# A nanobody against a Caenorhabditis galectin

The surface covered by the binder consisted mostly of β-strands and their adjoining loops on a Caenorhabditis galectin, possibly one domain of the protein. It combined aliphatic side chains and glycines with polar and charged groups. The binder was a nanobody (VHH) of 115 residues.

Target sequence: MAAPILNPSVPGTFALPFGVRSGLQIAVNGLVKHKKDFVVNLISGGNIALHVNFRFEKQKIVAINAKIDNAWGNEISHANPLHHDQAFDLQIRVYPGYFHITTNGVLLGDFPHRLPFESIQAINLEGKVHINNVQYSQFH

Starting nanobody: QVQLQESGGGLVQAGGSLRLSCAVSGITISDYWLYWYRQAPGKQRELVAIIFNNGFKLYADSAKGRFTISRDNTKNTVYLQMDNLKPEDTAVYYCNADDLLDDYWGQGTQVTVSS

The predicted pose of the binder on its target:
């Protein structure tokens, strides 16, 4: 089990210390301080394999997408269940066919892989959010 | 008005070194993910290196161990130090700045590595 990323600065990009495989769970634990958008990205070279954008400012949605060869794909979305001054987790589970994405127990979506998940190298944190840690575990 | 201007390209013998610079105006580079790409004749543009806003770096396999991306926020400039150059490194090199909303490209600088 790889060590967690403790108290990462935002914005920031951090290496995943292992190859991403099916059965991996990435948990991002934090606190929504303001009604401001924040983003968690899984990075594959110049591409974004998974983009999870918690929007508060215009629409209260979570937008999920990928960016490949400098082009955004088709977005999926869910109502944003988070509110300011709330502790949260974001759990990203890697299944063979998709990411299973939940926050505070709410399913945000199953996002089919658009890039090989083995190509993911880093996690990126953006926007106005406090992140306590990023943790890794096996599920199943 | 956002401008990215690459410089430092040219002709160099195999095994030599070049340092590319990308002078940026109109944006503050510390707010952006900063890239170097290259494109050889008849090939697709390919990633060379990225430096993220916290200084984390990623390199393409072809660049690892030979190239170093860096930045100087006080000069608003991005660099690519290229060492142990090979003929297959011959390409036009582009810098790119991206903040997930807007992206900006330079015009490119030619690097030619002779055998």
């Amino acid at each position: 089990m790889a060590a967690p990323i403790l108290n990462p600065s935002v914005p920031g990009t951090f290496a995943l210390p292992f190859g991403v495989r099916s059965g991996l769970q990435i948990a991002v634990n934090g606190l929504v301080k303001h009604k401001k958008d924040f983003v968690v990205n899984l990075i594959s070279g110049g591409n974004i394999a998974l983009h999870v954008n918690f929007r508060f400012e215009k629409q209260k949605i979570v937008a999920i997408n990928a960016k490949i060869d400098n082009a955004w794909g088709n977005e999926i979305s869910h109502a944003n269940p988070l509110h300011h001054d709330q502790a949260f987790d974001l759990q990203i589970r890697v299944y063979p066919g998709y990411f299973h994405i939940t926050t505070n127990g709410v399913l945000l979506g199953d996002f089919p892989h658009r890039l090989p998940f083995e190509s993911i190298q880093a996690i990126n944190l953006e926007g106005k959010v406090h992140i306590n840690n990023v943790q890794y575990s096996q599920f199943h | 008005q956002v401008q990215l201007q690459e410089s430092g390209g040219g002709l160099v013998q195999a095994g030599g070194s070049l340092r590319l610079s990308c002078a940026v105006s109109g944006i503050t580079i510390s707010d952006y993910w900063l890239y170097w790409y290259r494109q050889a004749p008849g090939k697709q543009r390919e990633l060379v290196a990225i430096i993220f806003n916290n200084g984390f770096k990623l390199y393409a396999d072809s660049a690892k161990g030979r190239f170093t991306i860096s930045r100087d926020n006080t000069k608003n400039t991005v660099y690519l130090q290229m060492d142990n150059l090979k003929p297959e490194d011959t390409a036009v090199y582009y810098c790119n700045a991206d903040d997930l909303l807007d992206d900006y490209w330079g015009q490119g600088t030619q690097v030619t590595v002779s055998s």

Numbering runs sequentially along each chain and follows no antibody scheme. All structures and changes in binding were predicted by computation, and none was measured.

In the starting design, the binder's CDR2 lay over target Pro11 to Ala15 and reached Gln121 and Ala122. Binder Trp33, in CDR1, rested on target Ile43, Ile48 and Asn124, while CDR3 made polar contacts with target Lys67 and Asn70. Each mutant was made from, and compared with, the current lead, initially the starting design. All edits were in the binder.

## CDR2 and Trp33

Changing Asn54 to Thr in CDR2 made the nanobody far less likely to bind, by the model. Asn54 had packed against target Gly12 and Thr13 and hydrogen-bonded to the Thr13 backbone. The mutant could not be placed reliably, but threonine is shorter and branches near the main chain, so it may have been unable to make that bond.

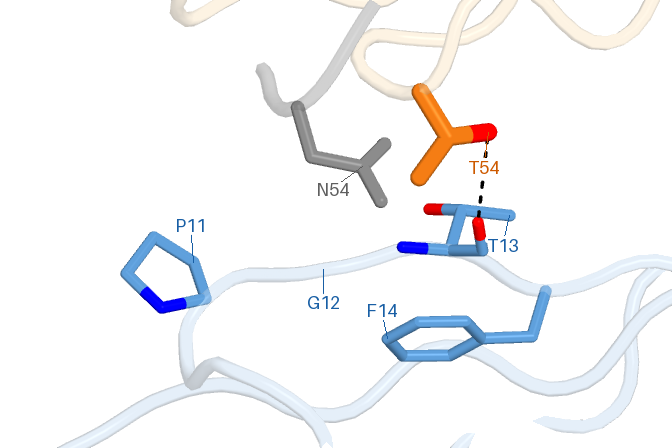
Asn54 to Thr beside target Gly12 and Thr13, with the old side chain gray, the new one orange and target residues blue, as in all close-ups. In every panel, a dashed line is a polar contact in that particular model; the description keeps to bonds found in a majority of the models.

A mutant combining Trp33 to Thr with Asn53 to Phe was also predicted to be much less likely to bind, and its position was uncertain. Both original residues had hydrogen-bonded to target Glu126, and Asn53 had also touched target Pro11. Threonine lacks the indole's reach and phenylalanine has no side-chain donor, so either edit could have been responsible.

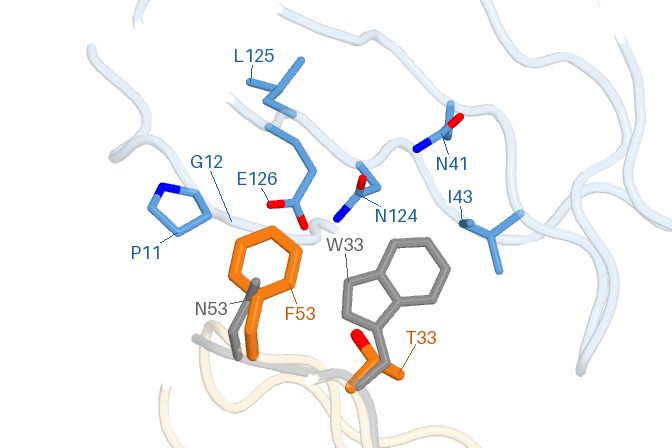
Trp33 to Thr and Asn53 to Phe, laid onto the earlier pose, near target Pro11, Ile43 and Glu126.

With Leu58 to Tyr, the modelled likelihood of binding fell sharply. This CDR2 leucine had packed against target Gln121. No dependable complex emerged, and the longer, rigid ring may have been hard to accommodate there.

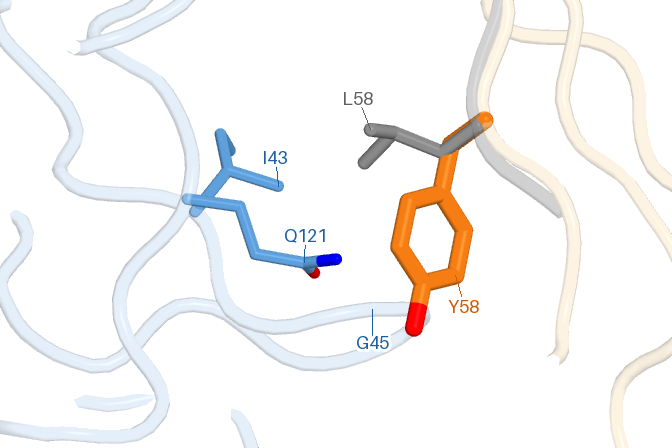
Leu58 to Tyr, overlaid on the earlier pose, near target Ile43, Gly45 and Gln121.

The model likewise found Ile50 to Tyr far less likely to bind. Ile50, in CDR2, had only grazed target Gly45 and Gly46. The mutant had no settled orientation, perhaps because a large ring could not fit against the backbone of this glycine loop.

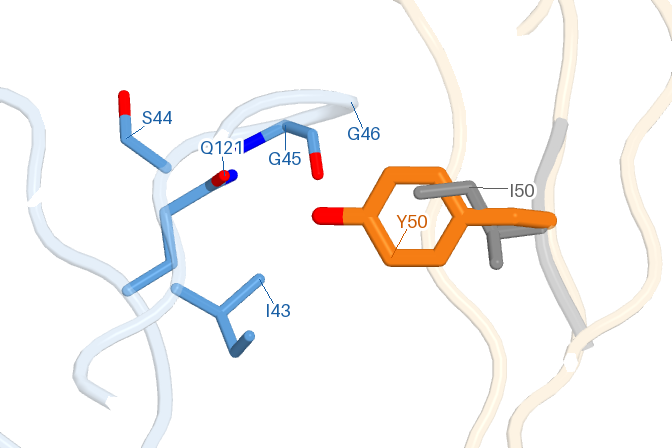
Ile50 to Tyr, superposed on the earlier pose, beside target Gly45 and Gly46.

Trp33 to Arg, made alone, left binding much less likely in the prediction, with no trustworthy placement. Arginine could in principle pair with target Glu126, but it has no broad ring to cover target Ile43 and Ile48. The result suggested that the tryptophan's packing mattered as well as its hydrogen bond.

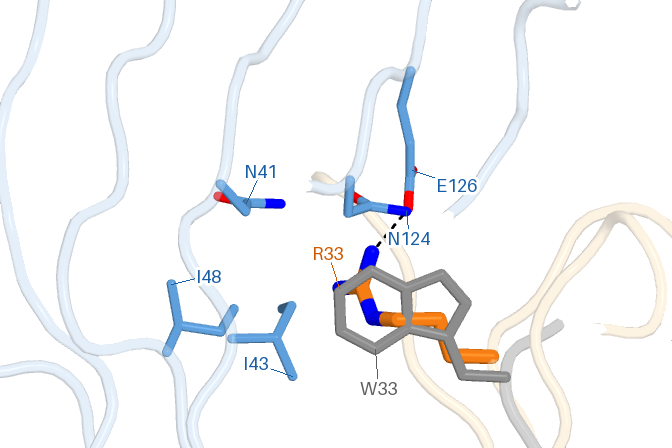
Trp33 to Arg among target Ile43, Ile48, Asn124 and Glu126.

Phe52 to Leu produced another large drop in the computed likelihood of binding. The CDR2 phenylalanine had lain against both target Thr13 and Ile43. The mutant's pose was unresolved, but leucine, though still hydrophobic, was probably too small to span the two.

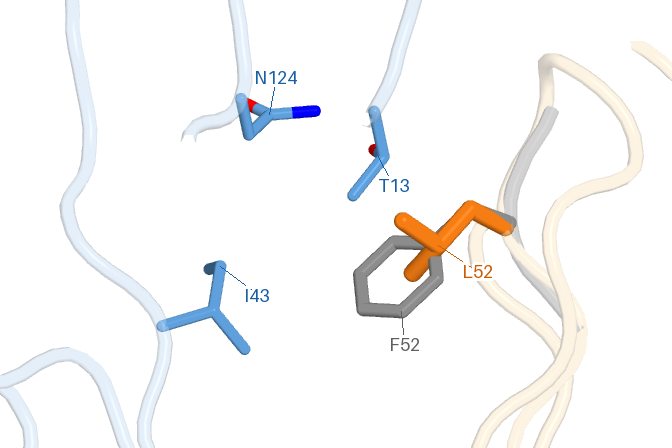
Phe52 to Leu, laid onto the earlier pose, near target Thr13 and Ile43.

## CDR3 and Leu58

By the model, a mutant carrying Asp98 to Val was far less likely to bind. Asp98, in CDR3, had formed a salt bridge with target Lys67, which valine cannot do. Loss of that charge pair plausibly explained why no convincing complex was found.

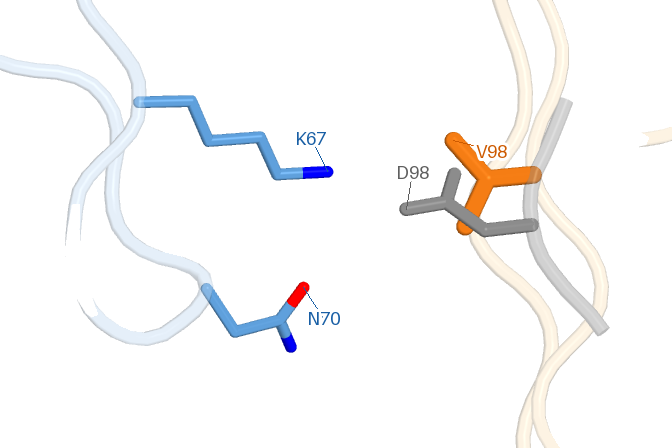
Asp98 to Val near target Lys67 and Asn70.

Leu58 to Val and Leu100 to His together made predicted binding much less likely and left the docking uncertain. Valine shortened the side chain that had met target Gln121. Histidine put a polar ring where the CDR3 leucine had brushed target Asn41, Ile48, Trp72 and Glu126. The two effects could not be separated.

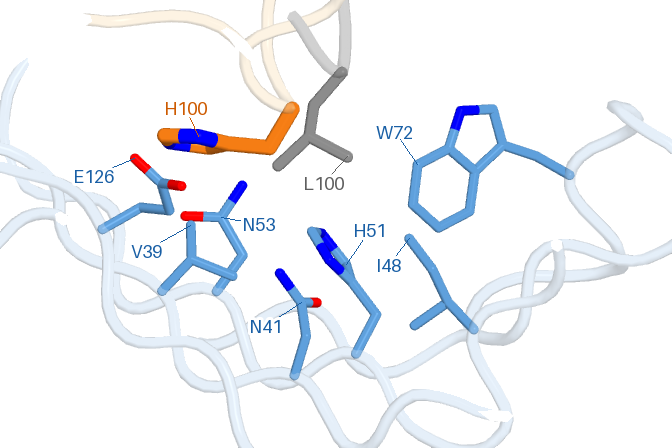
Leu100 to His near target Asn41, Ile48, Trp72 and Glu126.

## CDR1, CDR2 and Leu100

The mutant with Thr28 to Leu in CDR1 and Lys57 to Thr in CDR2 was more likely to bind, by the model, and became the current lead. Neither position made steady contact with the target before or after, and the hydrogen bond from binder Asn53 to target Glu126 was lost. The contacts therefore did not explain the gain, which could not be assigned to either edit.

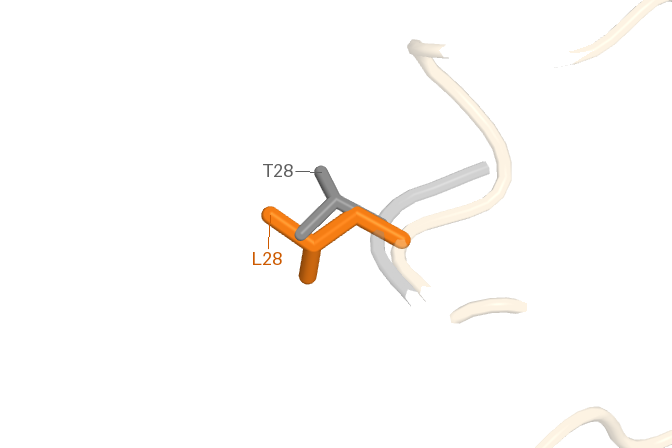
Thr28 to Leu, with no target residue close enough to be drawn.

Phe56 to Tyr was predicted to be less likely to bind than this new lead. The CDR2 phenylalanine had packed on target Thr13, Phe14, Ala15 and Ala122, and tyrosine kept these contacts except the one with Phe14. Its hydroxyl gained no hydrogen bond to the target and may have shifted the ring on this largely nonpolar patch.

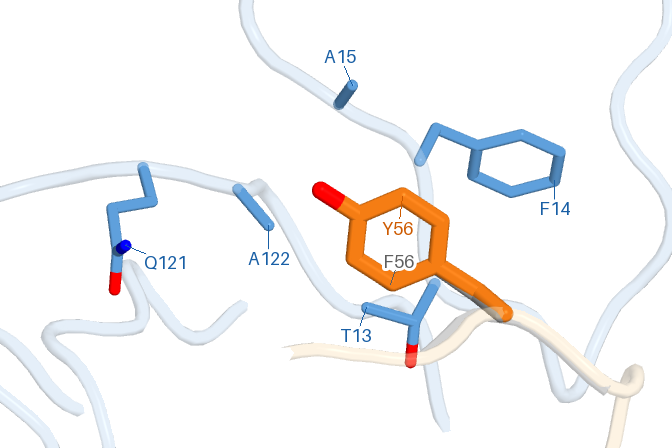
Phe56 to Tyr beside target Thr13, Phe14, Ala15 and Ala122.

For Phe56 to Asp, binding was computed to be far less likely, and the nanobody could not be positioned with confidence. Aspartate removed the ring and brought a charge to the same patch. Taken with the milder loss for tyrosine, this suggested that the site favored a broad, nonpolar side chain.

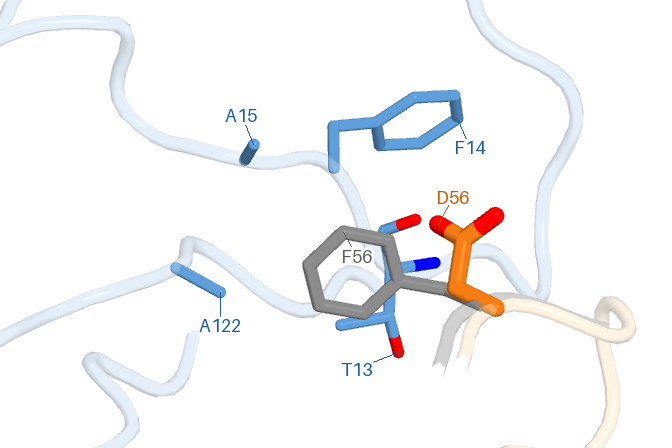
Phe56 to Asp, overlaid on the earlier pose, near target Thr13, Phe14, Ala15 and Ala122.

Pairing Asn54 to Tyr with Leu100 to Ala greatly lowered the modelled chance of binding and gave no reliable structure of the complex. Tyrosine was bulky for a site where asparagine had bonded to the backbone of target Thr13. Alanine removed most of a side chain that, in the current lead, packed on target Trp72. Either change might have been enough.

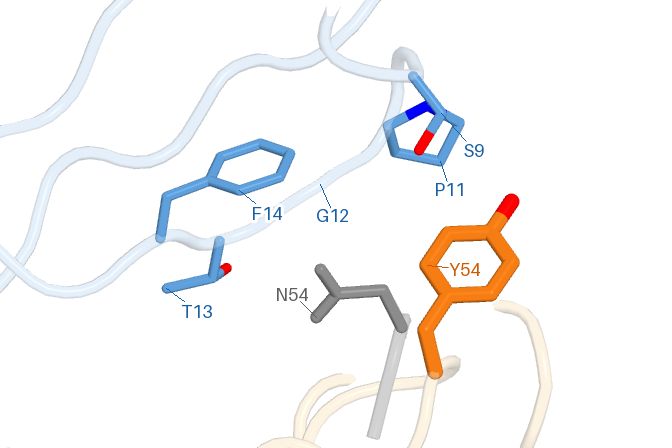
Asn54 to Tyr, superposed on the earlier pose, near target Pro11, Gly12 and Thr13.

Asn53 to Arg made the nanobody more likely to bind in the model, and this mutant became the current lead. Asn53 had by then retained only its packing on target Pro11. Arginine kept that contact and added a salt bridge to target Glu126. Because the edit was made alone, the gain belonged to it, and probably came from a long, positive side chain reaching the carboxylate.

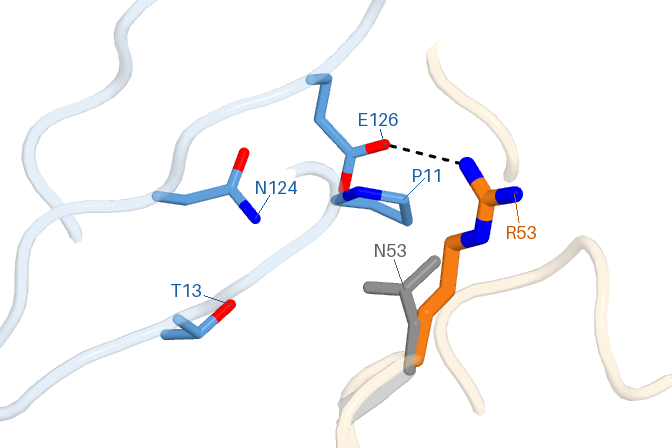
Asn53 to Arg near target Pro11 and Glu126.

## The polar contacts and their CDR2 neighbours

A mutant with Leu58 to Val and Asp98 to Glu was judged by the model much less likely to bind, and its pose was doubtful. Glutamate kept the negative charge, but its extra methylene may have misaligned the salt bridge to target Lys67. Valine may instead have weakened the packing on target Gln121. It had appeared in an earlier pair with a similar outcome, but was never tested alone.

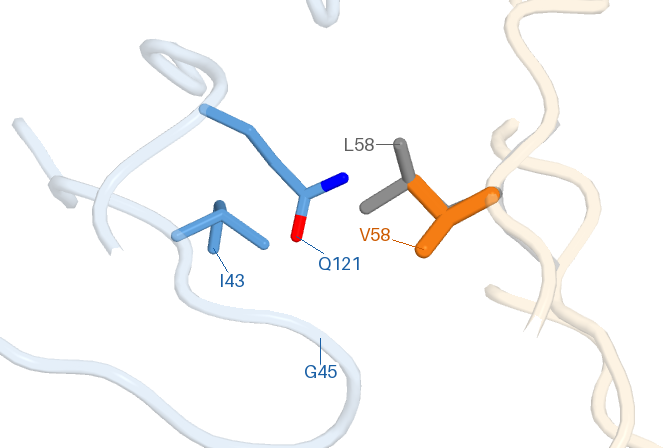
Leu58 to Val near target Ile43, Gly45 and Gln121.

Asn54 to Asp, together with Asp102 to Asn in CDR3, raised the predicted likelihood of binding, and both edits were carried into the current lead. Like asparagine, Asp54 packed on target Gly12 and bonded to the Thr13 backbone, but it also packed on Thr13 and made a further hydrogen bond to it. Position 102 had no steady target contact in either form, and binder Phe56 lost touch with target Ala122. The added bond, from a side chain of nearly unchanged shape, was a plausible source of the gain, although neither edit was isolated.

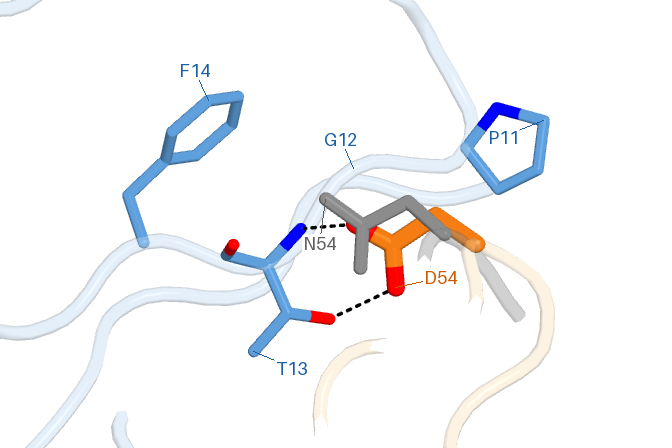
Asn54 to Asp beside target Gly12 and Thr13.

Binding became far less likely, according to the model, when Arg53 to Gln was combined with Phe56 to Pro. Neutral glutamine could not keep the salt bridge to target Glu126. Proline removed the aromatic ring from target Thr13 and Ala15 and may have distorted CDR2. With two edits and no credible placement, the cause remained open.

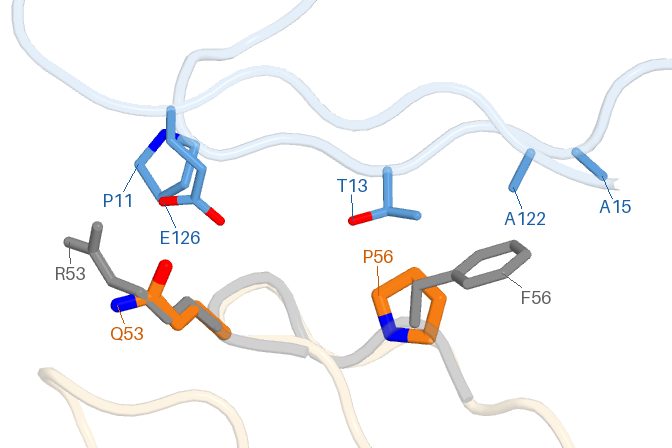
Arg53 to Gln and Phe56 to Pro, laid onto the earlier pose, near target Pro11, Thr13, Ala15 and Glu126.

Asp54 to Asn with Leu58 to Glu also gave a mutant predicted to be much less likely to bind, with no well-defined complex. The reversion probably gave up the extra bond to target Thr13, while glutamate placed a charge where leucine now only skimmed target Ile43, Gly45 and Gln121. Earlier leads had tolerated Asn54, which cast more suspicion on Glu58 without proving it responsible.

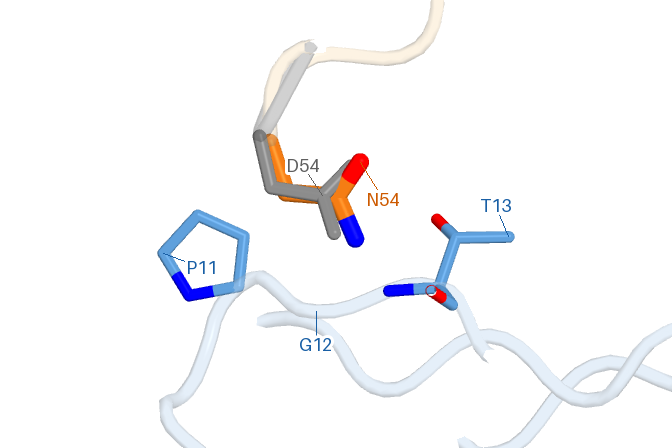
Asp54 to Asn, overlaid on the earlier pose, near target Pro11, Gly12 and Thr13.

The model rated the combination of Phe52 to Leu and Leu58 to Tyr far less likely to bind, as it had each edit alone. Leu52 kept target Thr13 but lost Ile43, while Tyr58 packed on target Gly45 and Gly46. Elsewhere in the binder, Leu47 lost both glycines and Phe56 lost target Ala15, although Ile50 gained packing on target Gly46 and Arg53 on target Glu126. The tyrosine appeared to have displaced existing contacts, and the new ones did not compensate.

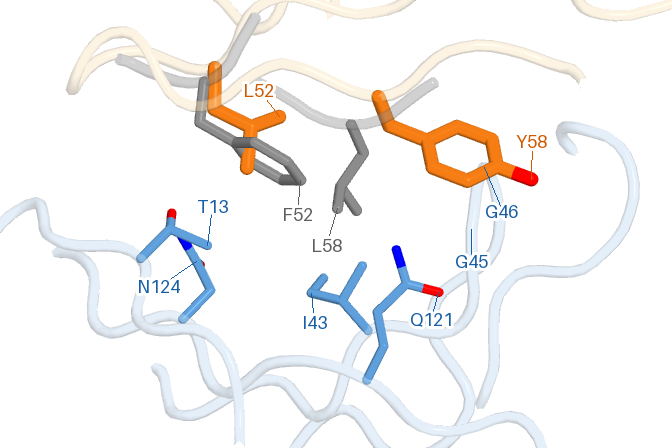
Phe52 to Leu and Leu58 to Tyr near target Thr13, Ile43, Gly45 and Gly46.

## The complete interface

The best design carried Thr28 to Leu, Asn53 to Arg, Asn54 to Asp, Lys57 to Thr and Asp102 to Asn. By the model, it was far more likely to bind than the starting nanobody, and its interface was predicted with confidence.

Final nanobody: QVQLQESGGGLVQAGGSLRLSCAVSGILISDYWLYWYRQAPGKQRELVAIIFRDGFTLYADSAKGRFTISRDNTKNTVYLQMDNLKPEDTAVYYCNADDLLNDYWGQGTQVTVSS

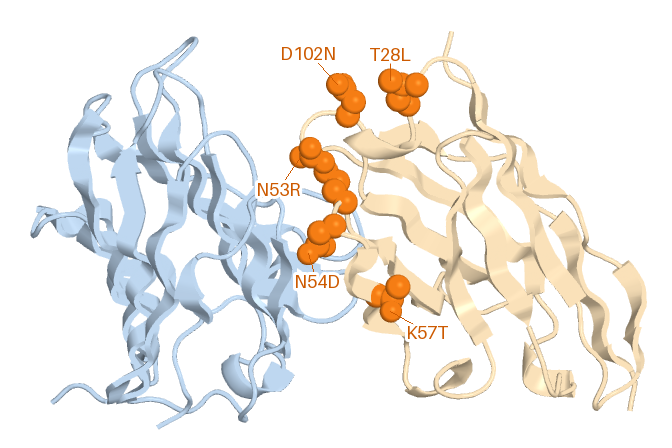
The final complex, with the target pale blue, the binder pale orange and the side chains that differ from the start shown as orange spheres.

The predictions favored a binder with aromatic side chains over the target's nonpolar surface. These were Trp33 on target Ile43 and Ile48, with a hydrogen bond to Glu126, Phe52 across target Thr13 and Ile43, and Phe56 on target Thr13 and Ala15. Around them, the preferred polar partners were a long, positive residue at binder position 53 for target Glu126, a compact hydrogen-bonding residue at 54 for target Thr13, and aspartate at 98 for target Lys67. Binder Leu47 on target Gly45 and Gly46, Leu100 on target Trp72, and framework Tyr37 and Trp105 at target Asn70 completed the interface.

The predictions disfavored shrinking the aromatic residues or making them more polar, putting threonine at binder position 54, removing the charge at 98, and placing tyrosine at 50 or 58 beside the target's glycine loop. Even where contact was light, as at Ile50 and Leu58, the model preferred the original aliphatic side chains in every mutant that changed them.